# Editing an antibody Fv against a Phyllobacterium DUF6894 protein

The target, a DUF6894 family protein from Phyllobacterium (possibly one domain of it): MPSFRFEFHEGTKNNDITVEFIDHEAALAEAKRAAGKMLVDSAIDPAEWLIRVYNDSEELIGTIFRNDLLNG

The starting Fv: VH: EVQLVESGGGLVQPGGSLRLSCAASGFNLFFSPIHWVRQAPGKGLEWVGAILRFFDSTNYADSVKGRFTISADTSKNTAYLQMNSLRAEDTAVYYCARLESSRRDSERFYWGQGTLVTVSS VL: DIQMTQSPSSLSASVGDRVTITCRASQVIDKYLAWYQQKPGKAPKLLIYAGSNLQSGVPSRFSGSGSGTDFTLTISSLQPEDFATYYCQQLRSLPLTFGQGTKVEIK

The site combined a target helix running through E30 to M38, the neighbouring strands carrying F6, F8, N14 to V19 and I51, and loops around E10 and I44. Numbering is sequential along each chain, so it differs from standard antibody schemes. Every structure here was predicted, and every binding outcome was inferred from those predictions without any measurement. Each mutant was built on, and compared with, the best design so far, called the incumbent.

## CDR-H3 and the target strand around N15

The first mutant was heavy R98N, at the base of CDR-H3, where the arginine only grazed target N14 and N15. Given this edit, the model expected greatly diminished binding, and the starting design stayed. No reliable bound arrangement emerged. Such light contacts don't explain the loss, but arginine here often braces CDR-H3, so its role may have been structural.

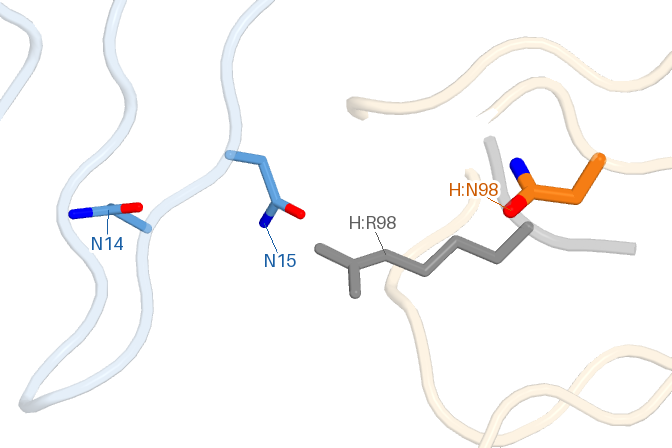
Heavy R98N near target N14 and N15, with the old side chain gray, the new one orange and target residues blue. Throughout, dashed lines are the polar contacts of just the one model drawn; the text counts only contacts that most of the models share.

Heavy S101E changed a CDR-H3 serine whose backbone hydrogen-bonded to target N15 and D16. Under this edit, predicted binding was essentially unaffected, and it was not kept. Glutamate preserved those bonds, packed against target D16 and I17, and hydrogen-bonded to target T18. The position probably contributed mainly through its backbone, with exposed polar additions earning little in competition with water.

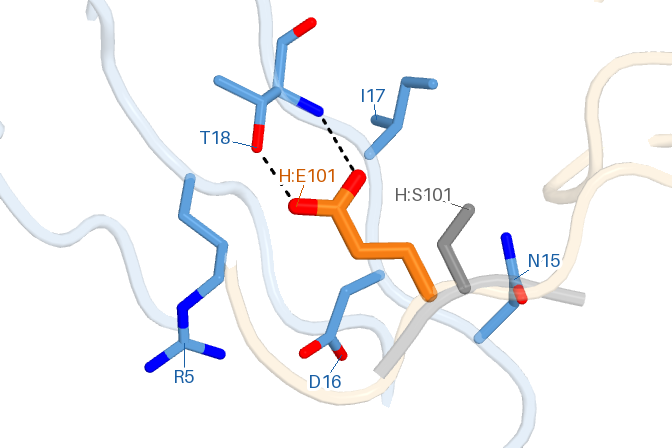
Heavy S101E with target R5, N15, D16, I17 and T18.

## CDR-H2, CDR-H1 and the target's helix and loops

Heavy S57Q lengthened a CDR-H2 residue that had no consistent contact with the target. This mutant's predicted grip was tighter than before, and it became the incumbent. Glutamine only brushed target V19, but nearby heavy F55 gained packing against target I17 and A31. The benefit may have been indirect, through better seating of the loop.

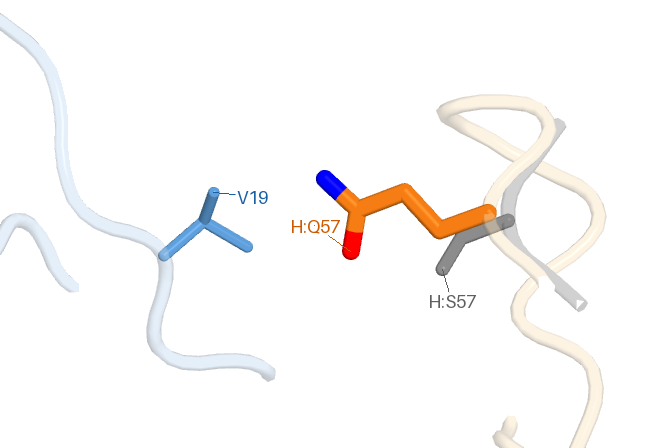
Heavy S57Q beside target V19.

Heavy F55I replaced the CDR-H2 ring that lay against target F6, I17, V19, F21, E30, A31 and A34. The prediction was a severe impairment, and the edit was dropped. Isoleucine reached only target V19 and E30, while heavy F54 lost target A31, A35 and I51. Hydrophobicity alone was apparently insufficient: a shorter, branched side chain could not span the space between helix and strands as a flat ring did.

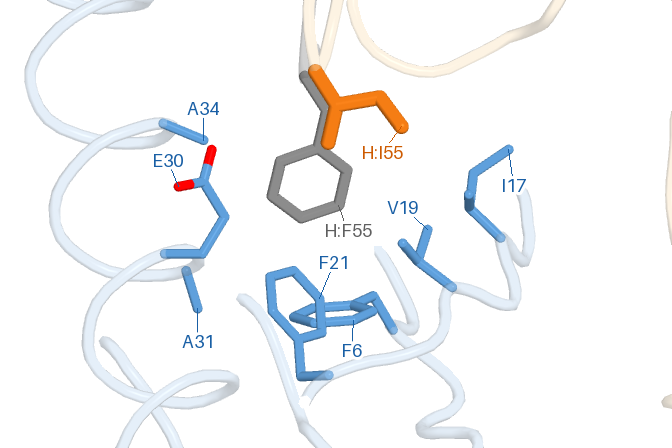
Heavy F55I with target F6, I17, V19, F21, E30, A31 and A34.

In CDR-H1, heavy N28R replaced an asparagine in glancing contact with target E10 and N14. Predicted binding went up against the incumbent, and the edit joined heavy Q57. Arginine formed a salt bridge with target E10 and packed against it and target P46, while heavy F30 picked up target I44. Its length and positive charge likely suited this acidic rim.

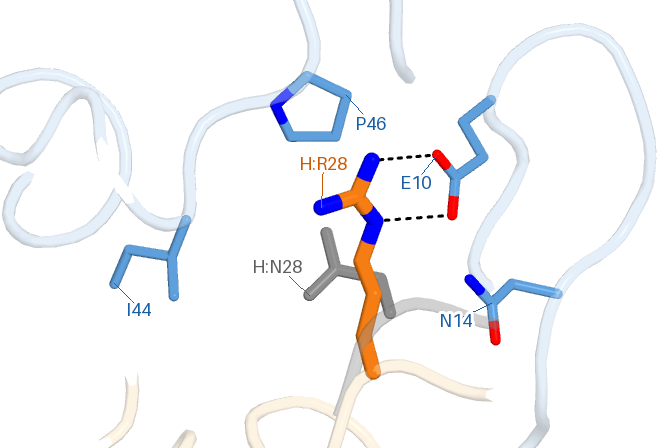
Heavy N28R with target E10, N14, I44 and P46.

Heavy F55D put an acid in place of the ring lying between the target's helix and its F6, I17, V19 and F21. The model expected far weaker binding, so the incumbent stood. It could not place the complex with confidence. Aspartate presumably gave up the ring's packing while bringing a negative charge into greasy surroundings near target E30.

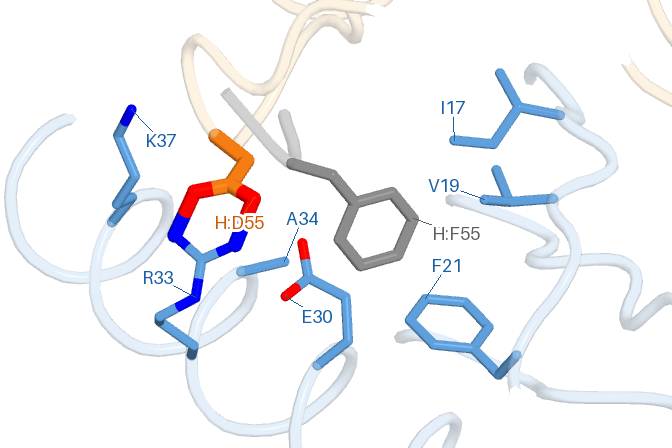
Heavy F55D with target I17, V19, F21, E30, R33, A34 and K37.

## The strand edge and the light chain

Heavy S101Q revisited the serine that bonded through its backbone to target N15 and D16, and by now also packed on D16. Modelled binding was about the same under this edit, and serine stayed. Glutamine packed on target D16 and hydrogen-bonded to target T18, although the backbone bonds were no longer seen. One polar attachment may simply have compensated for another.

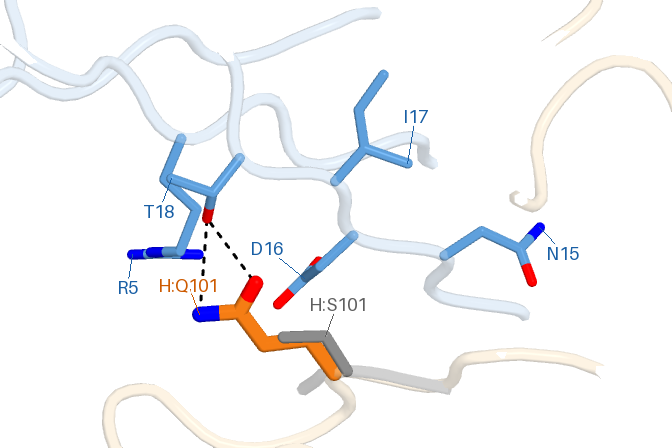
Heavy S101Q with target R5, N15, D16, I17 and T18.

Light G51A added a methyl group to a CDR-L2 residue with no lasting target contact. The predicted grip was no tighter or looser, and the edit was left behind. Alanine made no steady contact either, so the position was probably too remote to matter.

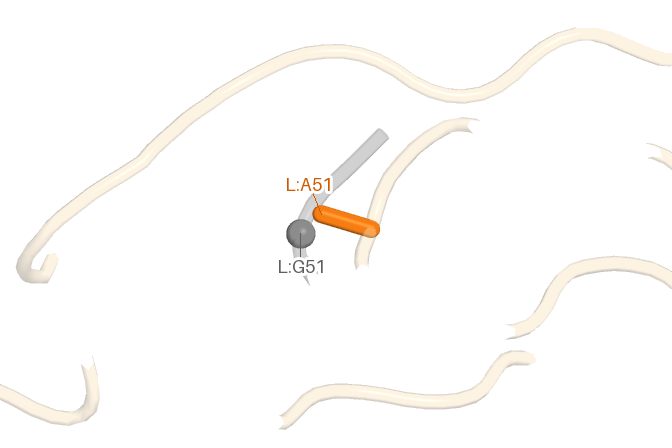
Light G51A, with no target residue close enough to be drawn.

Heavy S101K placed a positive charge where serine ran alongside target N15 and D16. In the model this was a probable wash, and the incumbent remained. Lysine kept the backbone bonds and the packing on target D16, and it too hydrogen-bonded to target T18. With acidic, neutral and basic replacements all faring alike, side-chain charge seemed unimportant here.

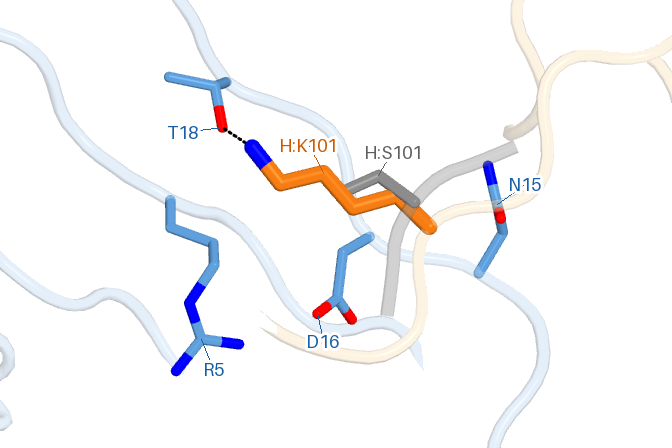
Heavy S101K with target R5, N15, D16 and T18.

Heavy S32N enlarged a CDR-H1 serine that just reached target N15. Computed binding was flat against the incumbent, and the edit was not adopted. Asparagine packed against and hydrogen-bonded to target N15, but heavy R28 lost its packing on target E10, and heavy F55 its packing on target I17. The local gain may have been cancelled by those losses.

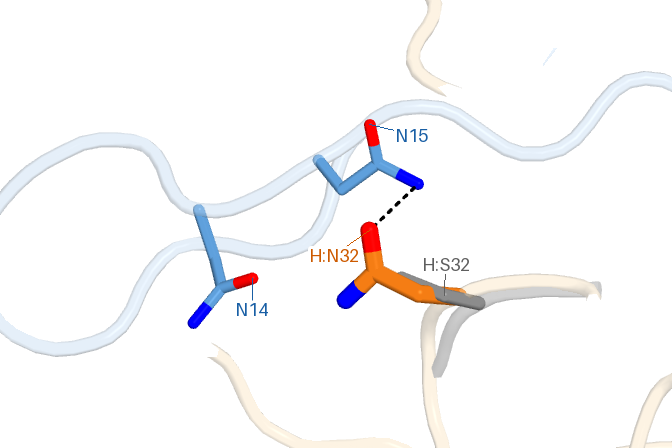
Heavy S32N beside target N14 and N15.

## The helix-strand groove and its margins

Heavy F54S removed the other CDR-H2 ring, which rested on target A34, A35 and I51. Given serine, the model expected sharply diminished binding, and phenylalanine stayed. Serine touched target F8 and made a backbone hydrogen bond to target K37, but the original packing vanished, and heavy F55 lost target F21 and A31. The small target alanines likely left a hollow that needed a bulky nonpolar occupant.

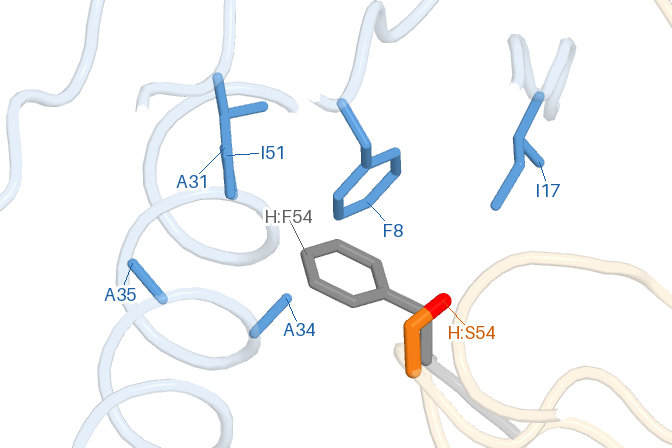
Heavy F54S with target F8, I17, A31, A34, A35 and I51.

Heavy R28G stripped away the side chain that paired with target E10 and packed on target P46. Predicted binding was worse under this edit, which was discarded. Glycine merely skimmed target I44. Heavy F30 and framework residue heavy T74 lost their packing on that isoleucine, and the salt bridge from heavy D56 to target K37 disappeared. The arginine may therefore have steadied more than its own corner of the interface.

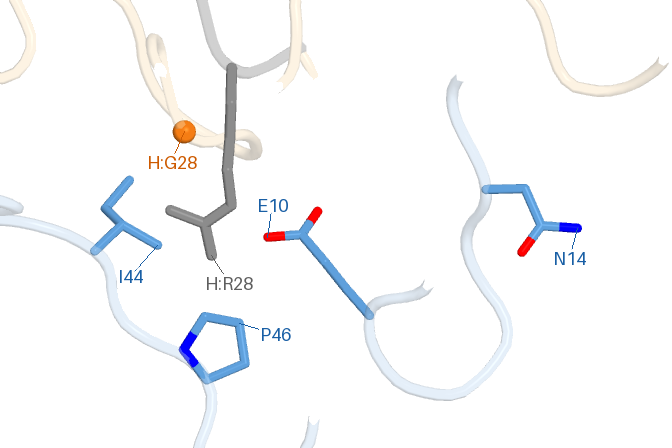
Heavy R28G with target E10, N14, I44 and P46.

Heavy F54Y added a hydroxyl to the ring sitting against target A34, A35 and I51. This mutant's predicted grip was far looser, and the incumbent was retained. No dependable docking came out, leaving no new contacts to inspect. A snug nonpolar pocket may have offered the hydroxyl neither room nor a bonding partner. Together with serine, this suggested that both size and lack of polarity mattered.

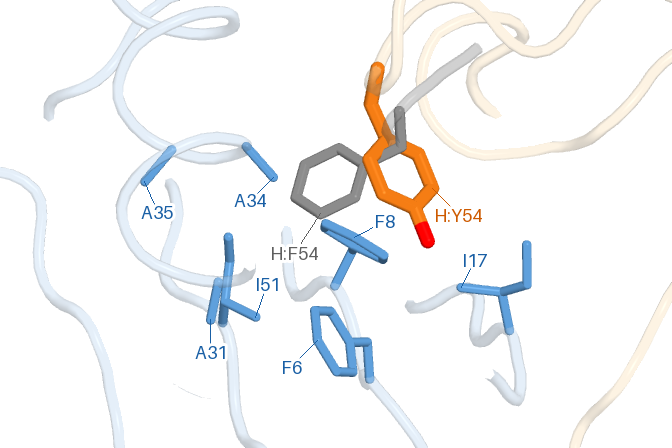
Heavy F54Y with target F6, F8, I17, A31, A34, A35 and I51.

Back in CDR-H3, heavy E107I swapped out a glutamate that lightly touched target T18. The model called it a likely draw, and it was not carried forward. Isoleucine found no steady partner, and heavy R104 lost contact with target S3 and R5. These peripheral interactions apparently counted for little.

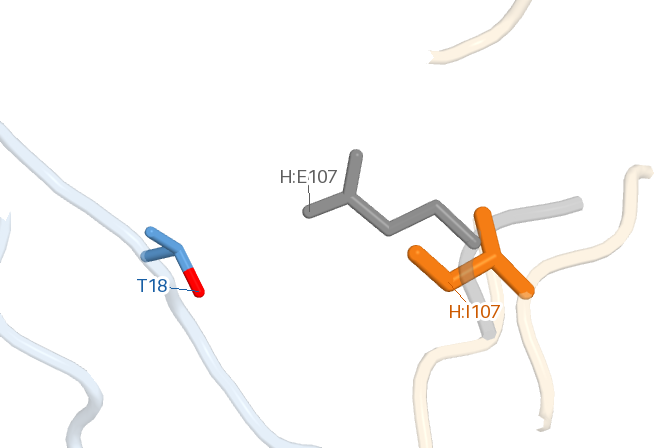
Heavy E107I near target T18.

Heavy F55S put a small polar residue in place of the ring spanning target F6, I17, V19, F21 and the helix. Predicted binding fell far below the incumbent's, and the edit was rejected. Serine scarcely reached target E30 and R33, and the Fv shifted on the target, with heavy F54 losing target A35 and heavy R28 losing target P46. As with isoleucine and aspartate, the likely problem was the missing ring, which seemed to hold the whole Fv in register.

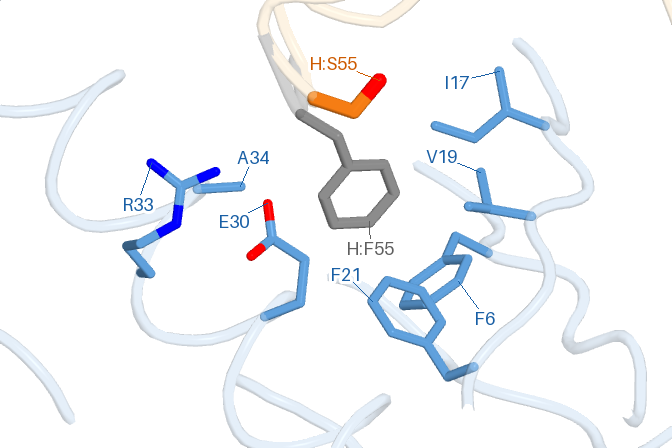
Heavy F55S with target F6, I17, V19, F21, E30, R33 and A34.

Heavy F31T exchanged a CDR-H1 phenylalanine that packed on target F8 and M38 for a smaller, polar residue. Given this edit, the model expected improved binding, and the mutant became the incumbent. Threonine kept target F8 and gave up target M38, while heavy R28 gained a hydrogen bond to the backbone of target I44. Less bulk may have let CDR-H1 settle against that loop, though the contacts alone don't establish this.

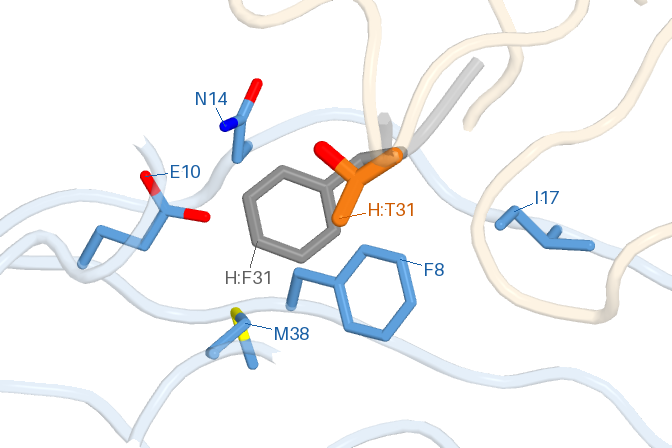
Heavy F31T with target F8, E10, N14, I17 and M38.

Heavy R28N restored the original asparagine where arginine now engaged target E10, P46 and the I44 backbone. Under the reversion, modelled binding was worse, so arginine stayed. Asparagine only grazed those residues. Heavy T31 gained a hydrogen bond to target E10, but heavy F54 lost target I17 and heavy L99 lost its backbone bond to target N15. As with glycine, the missing reach and charge were the likely cause.

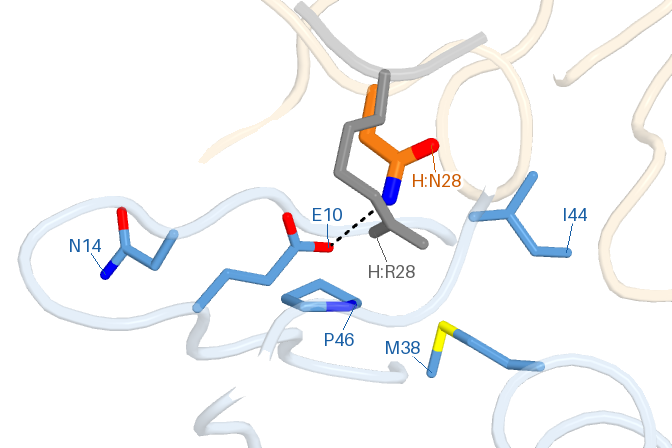
Heavy R28N with target E10, N14, M38, I44 and P46.

## The complete interface

The best design overall carried heavy N28R, F31T and S57Q, with the light chain unchanged. It was predicted to bind far better than the start, through a confidently modelled interface.

Its sequence: VH: EVQLVESGGGLVQPGGSLRLSCAASGFRLFTSPIHWVRQAPGKGLEWVGAILRFFDQTNYADSVKGRFTISADTSKNTAYLQMNSLRAEDTAVYYCARLESSRRDSERFYWGQGTLVTVSS VL: DIQMTQSPSSLSASVGDRVTITCRASQVIDKYLAWYQQKPGKAPKLLIYAGSNLQSGVPSRFSGSGSGTDFTLTISSLQPEDFATYYCQQLRSLPLTFGQGTKVEIK

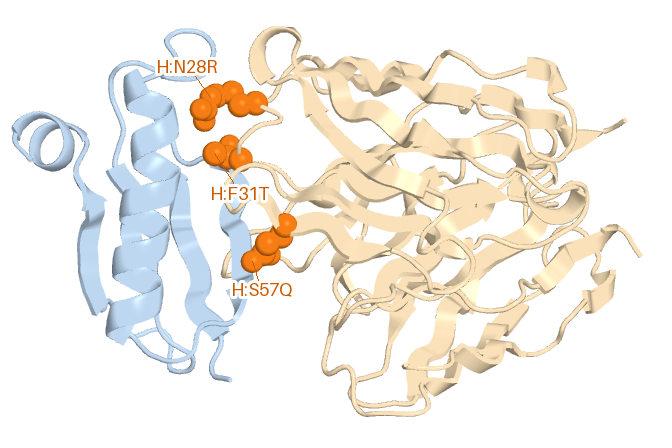
The whole final complex, with the target pale blue, the binder pale orange and side chains that differ from the start as orange spheres.

Above all, the predictions favored phenylalanine at heavy 54 and 55, filling the nonpolar groove between the target's helix and strands. Heavy F54 covered target F8, I17, A34, A35 and I51, while heavy F55 reached across to target F6, V19 and F21. At the rim, they favored a long, positive arginine at heavy 28, facing target E10 and the I44–P46 loop. They also preferred threonine to phenylalanine at heavy 31, and glutamine to serine at heavy 57.

CDR-H3 held target N15 and D16 largely through backbone hydrogen bonds, and heavy 101 accepted polar side chains of any charge tried. Heavy F30 and L52 packing and the salt bridge from heavy D56 to target K37 rounded out the modelled interface, but those positions were never edited.

The predictions argued against shrinking either CDR-H2 ring or making it more polar, even by a single hydroxyl at heavy 54. They also disfavored shortening heavy R28 and swapping heavy R98 for asparagine, however little R98 touched the target. Extra hydrogen bonds to target N15 or T18 brought no predicted gain.